Engineer: What surface does the binder cover on this target, a KilA-N DNA-binding domain-containing protein from unclassified Candidatus Omnitrophota?

Analyst: A largely hydrophobic stretch of helix with charged residues along it, plus a patch near the target's N-terminus. The binder, a 68-residue minibinder, lays two helices against it. All structures and outcomes here are computed predictions of the interface, not measurements.

Engineer: The target sequence is: MLREDKVIEKIIMKDGKLAISAKDLAGLYKVDESTVVGVIEQKENDFPADFAIKDRDGYFLTESGVAIMLSFLNSDYIAQVNIMALRIFRRIRELFSEYDNGLSAKMIELERKIDGSKDMTSKH

The starting binder is: SKEEEIERLRKRAKQFQKEMAKMIEKIEKALDSPDPDKDEAKKLLKELRDMFTEFAIVILILLKVMMQ

This is the structural model for those sequences.
């Protein structure tokens, strides 16, 4: 039986976002890694950068990437794994918000003020 | 103990909160001057993002310990 502590063990910070590797997610789903990676690659338009991150270590799915995976890999067991994983992502965000005290919102505003103006003026 | 580790992690999270708030103030002051130092603000913003990453890792560990 799948336990929440086994799911949260697999959640990491990747490029400043909460994520789970395609390898670890495949393990929780009890499918081959190639099954998860194959969905990401075949459905590229459904996995933009804020849904899946690719680097030399492989693919990593954010909360949004995990959420949309059910559209492509749907069994009763995979649905149970996903419900548990999404609840854990939510609990992490809620605990983060408790200690964040609005500071991340301020950082995002500063990012837009400093970098966003630059992006608009330096369009290729 | 579990309870002692949870309390240490909560204190660490609050320490990050205080340090990040101070960094935000520094960035705001750098931008609020008559001649804003945008290069300094960019440098401090990168440091702030690194602090948020470490803070998020502390939160992850805290939840993992709480769920043991």
């Amino acid at each position: 039986m799948l336990r929440e502590d086994k799911v949260i063990e697999k959640i990491i910070m990747k490029d400043g976002k909460l994520a789970i590797s395609a390898k670890d997610l495949a393990g929780l789903y009890k499918v081959d890694e190639s099954t998860v990676v194959g969905v990401i690659e075949q459905k590229e338009n459904d996995f933009p950068a804020d849904f899946a991150i690719k680097d030399r270590d492989g693919y990593f799915l954010t909360e949004s990437g995990v959420a949309i995976m059910l559209s492509f890999l749907n069994s009763d067991y995979i649905a149970q794994v996903n419900i548990m994983a999404l609840r854990i992502f939510r609990r992490i965000r809620e605990l983060f918000s408790e200690y964040d005290n609005g500071l991340s919102a301020k950082m995002i505003e500063l990012e837009r003020k400093i970098d966003g103006s630059k992006d608009m003026t330096s369009k290729h | 103990s579990k309870e002692e580790e949870i309390e240490r992690l909560r204190k660490r999270a609050k320490q990050f909160q205080k340090e990040m708030a101070k960094m935000i103030e520094k960035i705001e002051k750098a931008l609020d001057s008559p001649d804003p130092d945008k290069d300094e603000a960019k440098k401090l913003l990168k440091e702030l993002r690194d602090m948020f990453t470490e803070f998020a890792i502390v939160i992850l560990i805290l939840l993992k310990v709480m769920m043991q």

If I24K and R49Y go into the binder, is the complex more or less stable?

Analyst: Less stable, by prediction, so the start remains the running best. Ile24 in the first helix rests against target Leu103, Lys106 and Leu110, and lysine loses Leu110. In the second helix, Tyr49 reaches target Met107 but trades arginine's salt bridge to target Glu111 for a hydrogen bond. Binder Gln17 also loses its contacts. A positive charge beside leucines and a lysine may be costly, but neither replacement is isolated.

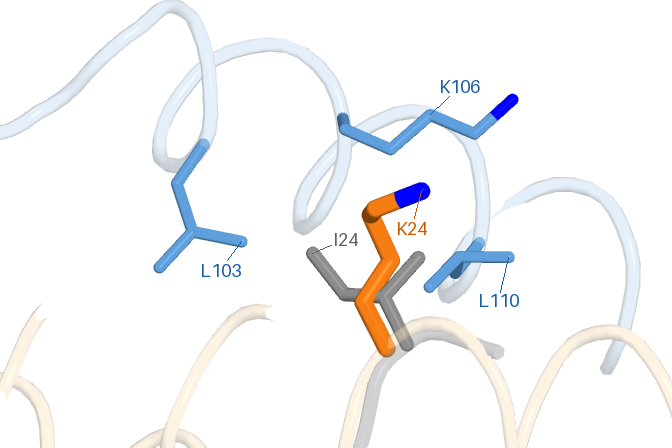
I24K is shown with target Leu103, Lys106 and Leu110, with the old side chain gray, the new one orange and target residues blue. The close-ups each come from a single predicted structure, whose polar contacts are dashed; a bond that most other predictions lack is treated as absent in the text.

Engineer: Does L45Y improve binding, or is it a liability?

Analyst: Neither; it's predicted to be neutral and is not kept. Leu45 in the second helix touches target Glu111 and Ile114. Tyrosine adds target Met107 and Leu110, hydrogen-bonding to the Met107 backbone. However, binder Arg49 loses its salt bridge and Gln17 its hydrogen bond, which may cancel the gain.

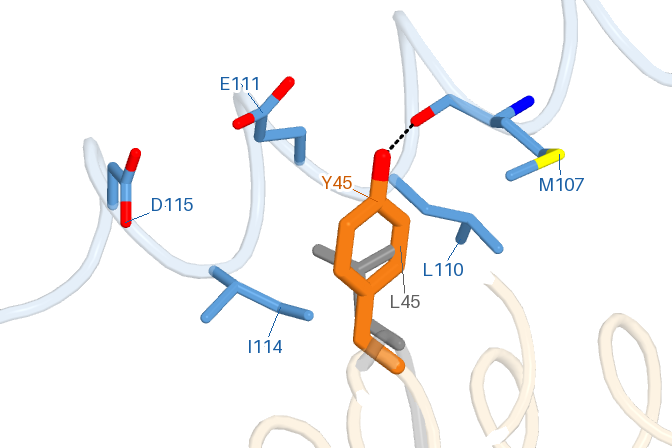
L45Y is shown with target Met107, Leu110, Glu111, Ile114 and Asp115.

Engineer: Is P34G likely to make the binder stickier?

Analyst: No, likely unchanged, so proline stays. In this binder loop, neither residue makes lasting contact with the target, which probably explains the indifference.

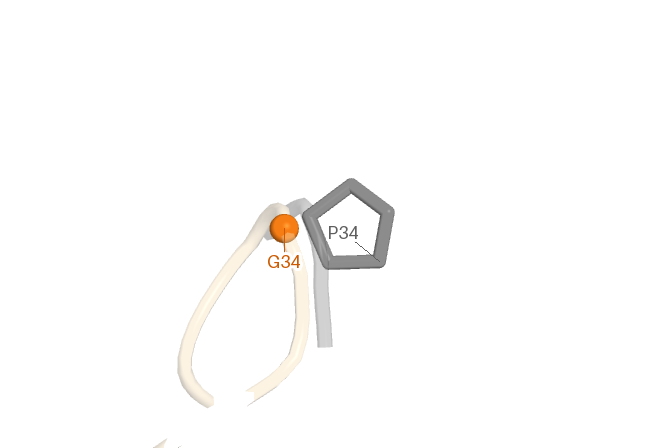
P34G is shown with no target residue near enough to draw.

Engineer: Does L31N make a better or a worse binder?

Analyst: Neither; the modelled binding stays comparable, and leucine remains. Leu31 in the first helix lies against target Lys113 and Ile114, while asparagine keeps only Ile114. New salt bridges, from binder Asp32 to target Lys113 and binder Arg49 to target Asp115, may compensate.

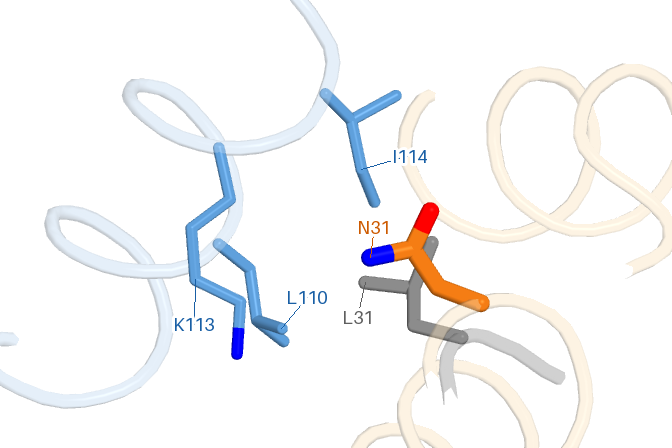
L31N is shown with target Leu110, Lys113 and Ile114.

Engineer: With L63F, is the complex more or less stable?

Analyst: More stable in the prediction, and this variant becomes the running best. Leu63, late in the second helix, nestles among target Ile8, Arg91, Ile92 and Leu95. Phenylalanine keeps these and also reaches Ile88. The larger ring probably fills this mostly hydrophobic pocket better, even though binder Lys64 and Met67 lose contact with target Glu9 and Glu4, respectively.

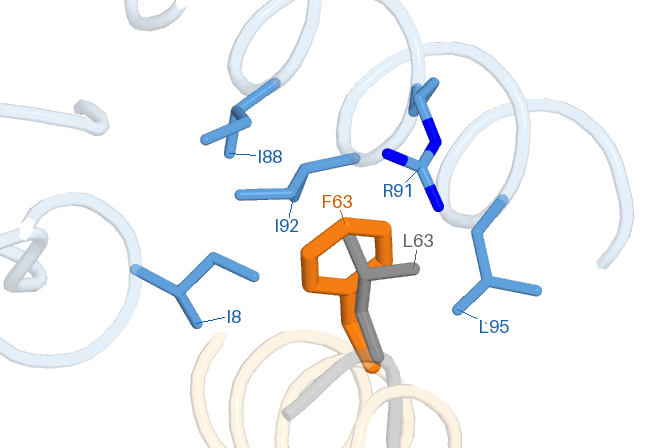
L63F is shown with target Ile8, Ile88, Arg91, Ile92 and Leu95.

Engineer: Do K42M and F55H together help binding or hurt it?

Analyst: Neither, by prediction, and both are dropped. In the second helix, Lys42 touches target Ile114, whereas methionine touches Lys118. Phe55 lies against target Phe96, Tyr99 and Asp100, and histidine exchanges that packing for a hydrogen bond to the Tyr99 backbone. The bond may offset the lost packing, though the paired replacements could mask each other.

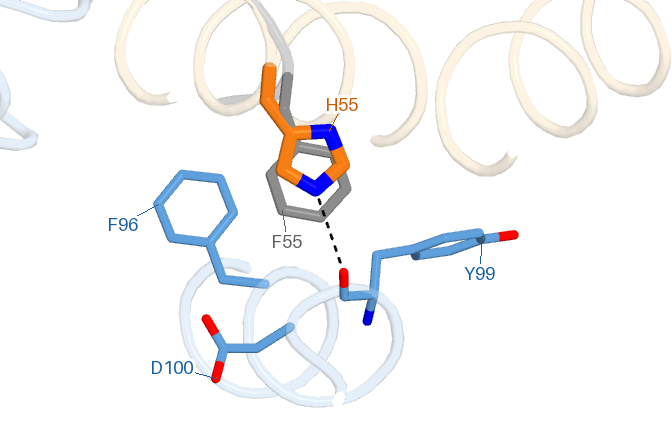
F55H is shown with target Phe96, Tyr99 and Asp100.

Engineer: Would M20A make the binder stickier?

Analyst: No, binding is expected to be unchanged, and methionine stays. Met20 in the first helix leans on target Leu103, which alanine only grazes. That contact apparently contributes little.

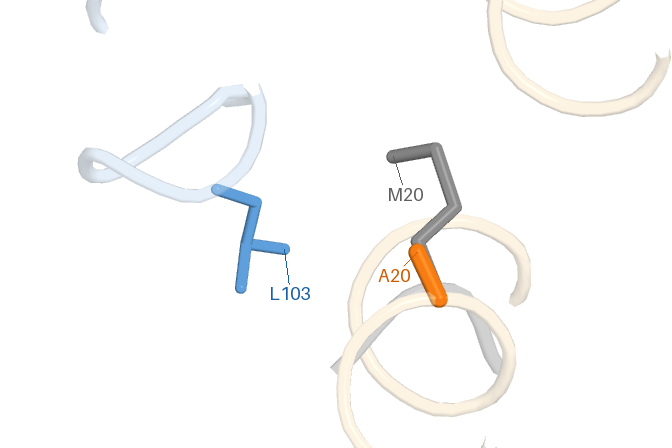
M20A is shown with target Leu103.

Engineer: Is the binder better or worse with I59L?

Analyst: Comparable in the prediction, so isoleucine stays. Ile59 in the second helix meets target Leu95, Phe96 and Tyr99. Leucine loses Leu95 but holds the aromatic pair, and binder Gln17 replaces Lys14 against Tyr99. A similarly sized aliphatic side chain seems to serve equally well.

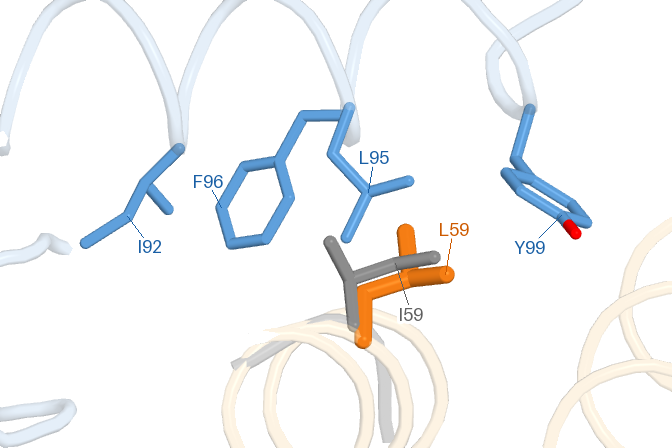
I59L is shown with target Ile92, Leu95, Phe96 and Tyr99.

Engineer: If L45I and I57V go in, how stable is the complex?

Analyst: About equally stable, as computed, so neither is kept. Both are conservative replacements in the second helix and preserve their contacts: position 45 with target Glu111 and Ile114, and position 57 with target Met13. Binder Glu28 newly touches target Leu110, without evident benefit.

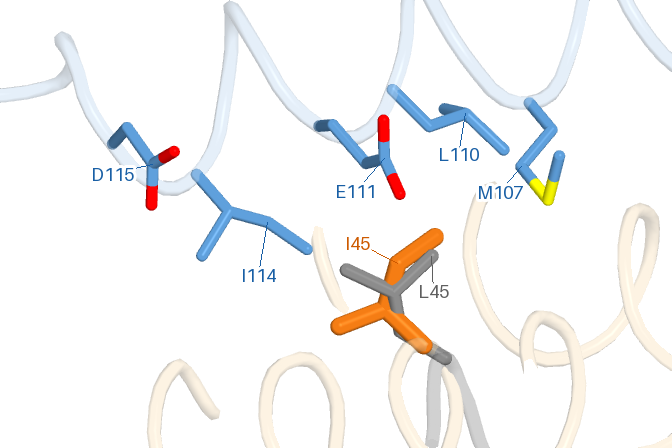
L45I is shown with target Met107, Leu110, Glu111, Ile114 and Asp115.

Engineer: Are A13I and A56K an improvement or a liability?

Analyst: They improve predicted binding, and both join Phe63 in the running best. In the first helix, Ile13 keeps alanine's contact with target Tyr99 while offering more hydrophobic surface. In the second, Ala56 touches target Met13, whereas lysine lies along target Phe96 and hydrogen-bonds to the backbone of target Gly16. Binder Glu28 gains a salt bridge to target Lys106, while binder Ile24 and Phe52 slip off target Leu103. Longer side chains plausibly close gaps, but the credit belongs to the pair.

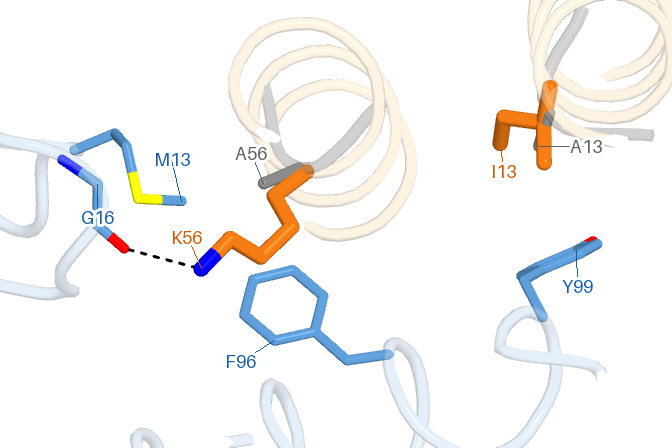
A56K and A13I are shown with target Met13, Gly16, Phe96 and Tyr99.

Engineer: Are F52Y and K56R likely to make it stickier?

Analyst: No, likely unchanged, and neither carries forward. Phe52 in the second helix touches target Met107; tyrosine adds target Leu103 and a hydrogen bond to target Asp100. Arg56 keeps lysine's contacts and adds target Met13. The added contacts do not explain the flat result.

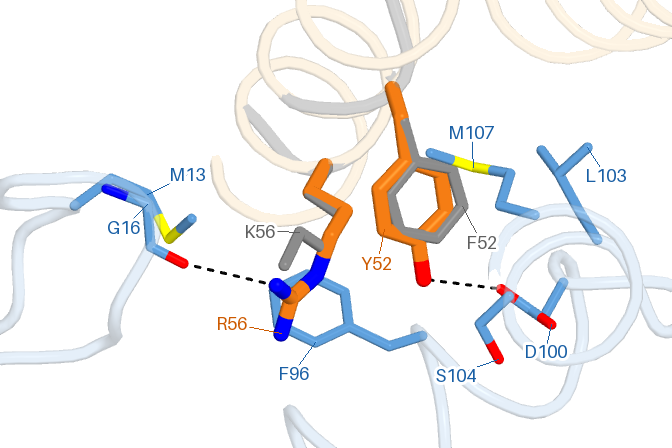
F52Y and K56R are shown with target Met13, Gly16, Phe96, Asp100, Leu103, Ser104 and Met107.

Engineer: Do E28Y and I59F give a better or a worse binder?

Analyst: A worse one, by prediction, so the running best stands. In the first helix, Tyr28 gives up glutamate's salt bridge to target Lys106, instead hydrogen-bonding to target Glu109 and touching Leu110. Phe59 has the same partners as isoleucine, but binder Phe52 and Phe55 settle onto target Phe96, and binder Phe63 loses target Leu95. Either the missing bridge or crowding by the new ring could be responsible.

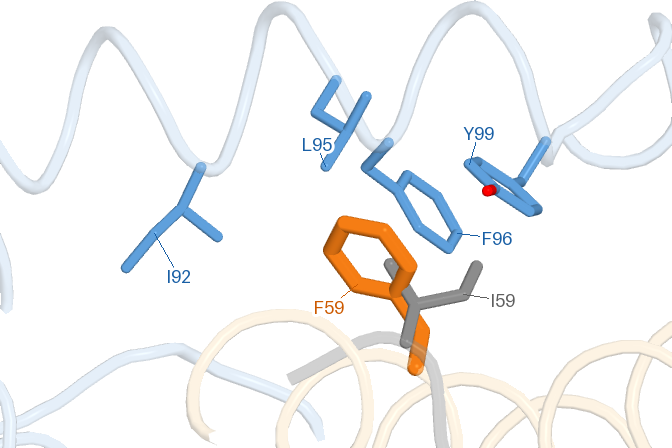
I59F is shown with target Ile92, Leu95, Phe96 and Tyr99.

Engineer: With E28Y alone, is the complex more or less stable?

Analyst: About equally stable in the model, so glutamate stays. Tyrosine again forfeits the salt bridge, this time resting on target Leu110 and Lys113. That suggests the previous decline comes from I59F, alone or in combination, perhaps because its ring disturbs the packing of binder Phe63.

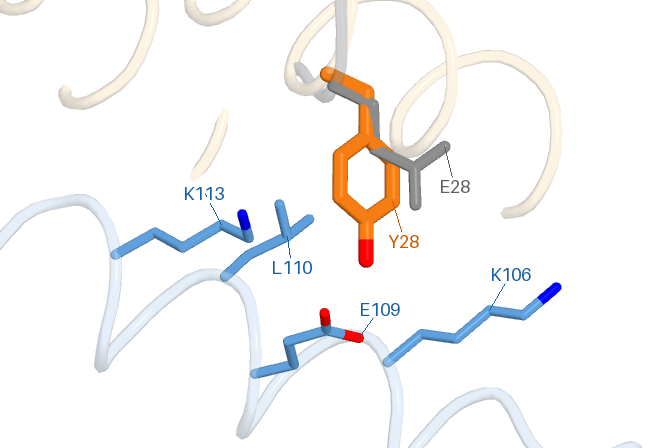
E28Y is shown with target Lys106, Glu109, Leu110 and Lys113.

Engineer: Does A21K improve binding, or is it a liability?

Analyst: Neither; it's computed to be neutral and is left out. Ala21 in the first helix merely brushes target Leu103, and lysine only skims Leu103 and Asn101. The position seems too peripheral to matter much.

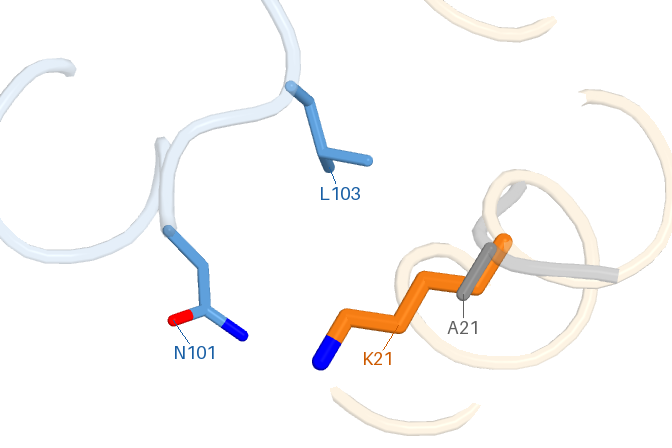
A21K is shown with target Asn101 and Leu103.

Engineer: Is K56Q likely to make the binder stickier?

Analyst: No, likely unchanged, and lysine stays. Glutamine loses the hydrogen bond to target Gly16, keeps target Phe96 and picks up target Met13. So neither that bond nor the positive charge appears essential. Lysine, arginine and glutamine all reach Phe96, which may matter more.

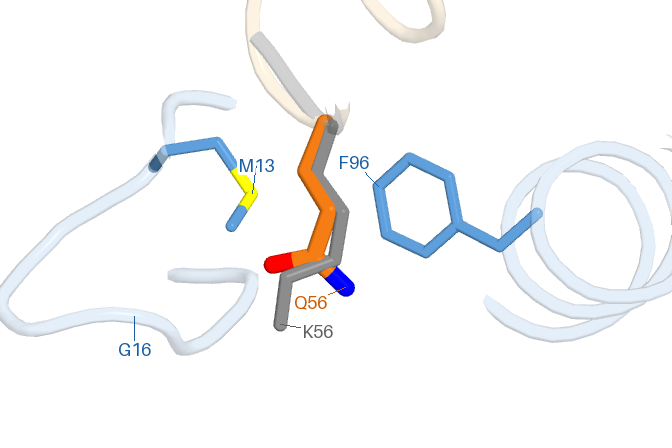
K56Q is shown with target Met13, Gly16 and Phe96.

Engineer: Does A41E make the binder better or worse?

Analyst: Neither; predicted binding stays comparable, and alanine remains. Both residues touch target Ile114 from the second helix, and the added charge finds no salt bridge. Binder Lys42 loses Ile114, while binder Gln17 and Phe52 regain target Leu103, with no evident net effect.

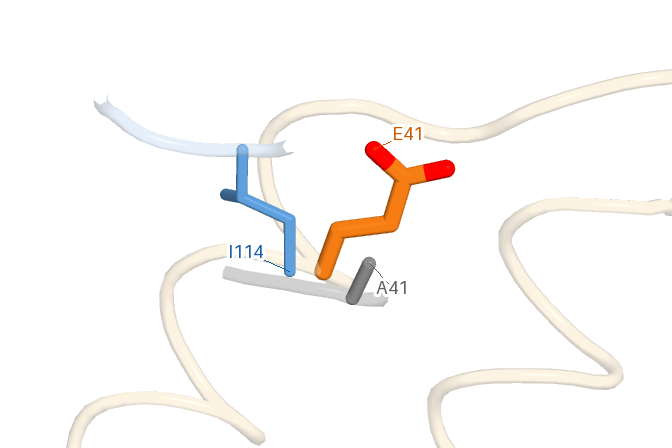
A41E is shown with target Ile114.

Engineer: Which design is best overall?

Analyst: The one carrying A13I, A56K and L63F. It has a confidently modelled interface and is predicted to bind better than the start.

Its sequence is: SKEEEIERLRKRIKQFQKEMAKMIEKIEKALDSPDPDKDEAKKLLKELRDMFTEFKIVILILFKVMMQ

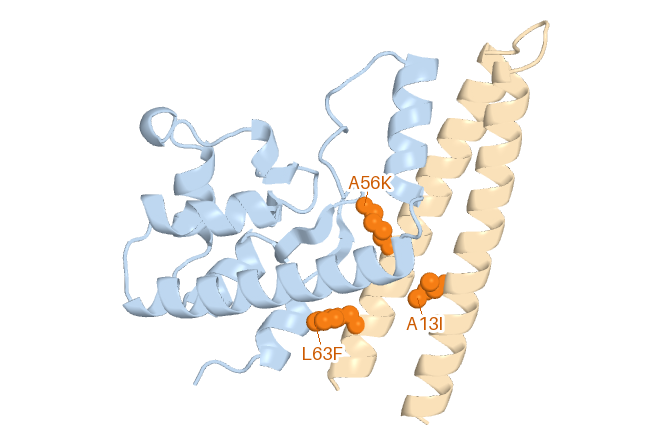
The final complex is shown with the target pale blue, the binder pale orange and side chains that differ from the start as orange spheres.

Engineer: What does this target want from a binder?

Analyst: The predictions favor well-fitted hydrophobic packing. The clearest preference is phenylalanine at binder position 63, among target Ile8, Ile88, Arg91, Ile92 and Leu95. Beside target Phe96 and Tyr99, they favor isoleucine or leucine at binder position 59, and the pairing of Ile13 with a long side chain at 56, whether lysine, arginine or glutamine.

Binder Leu60 covers target Ile12, Leu18 and Ile92, and Leu48 covers target Met107, though neither is varied here. Farther along, binder Ile24 and a hydrophobic residue at 45 cover target Leu110 and Ile114. Binder positions 20, 21, 28, 31, 34 and 41 tolerate the replacements tried, and extra hydrogen bonds or salt bridges do not reliably help. The predictions argue against lysine at 24 combined with tyrosine at 49 and, by inference, against a bulky ring at 59 beside Phe63.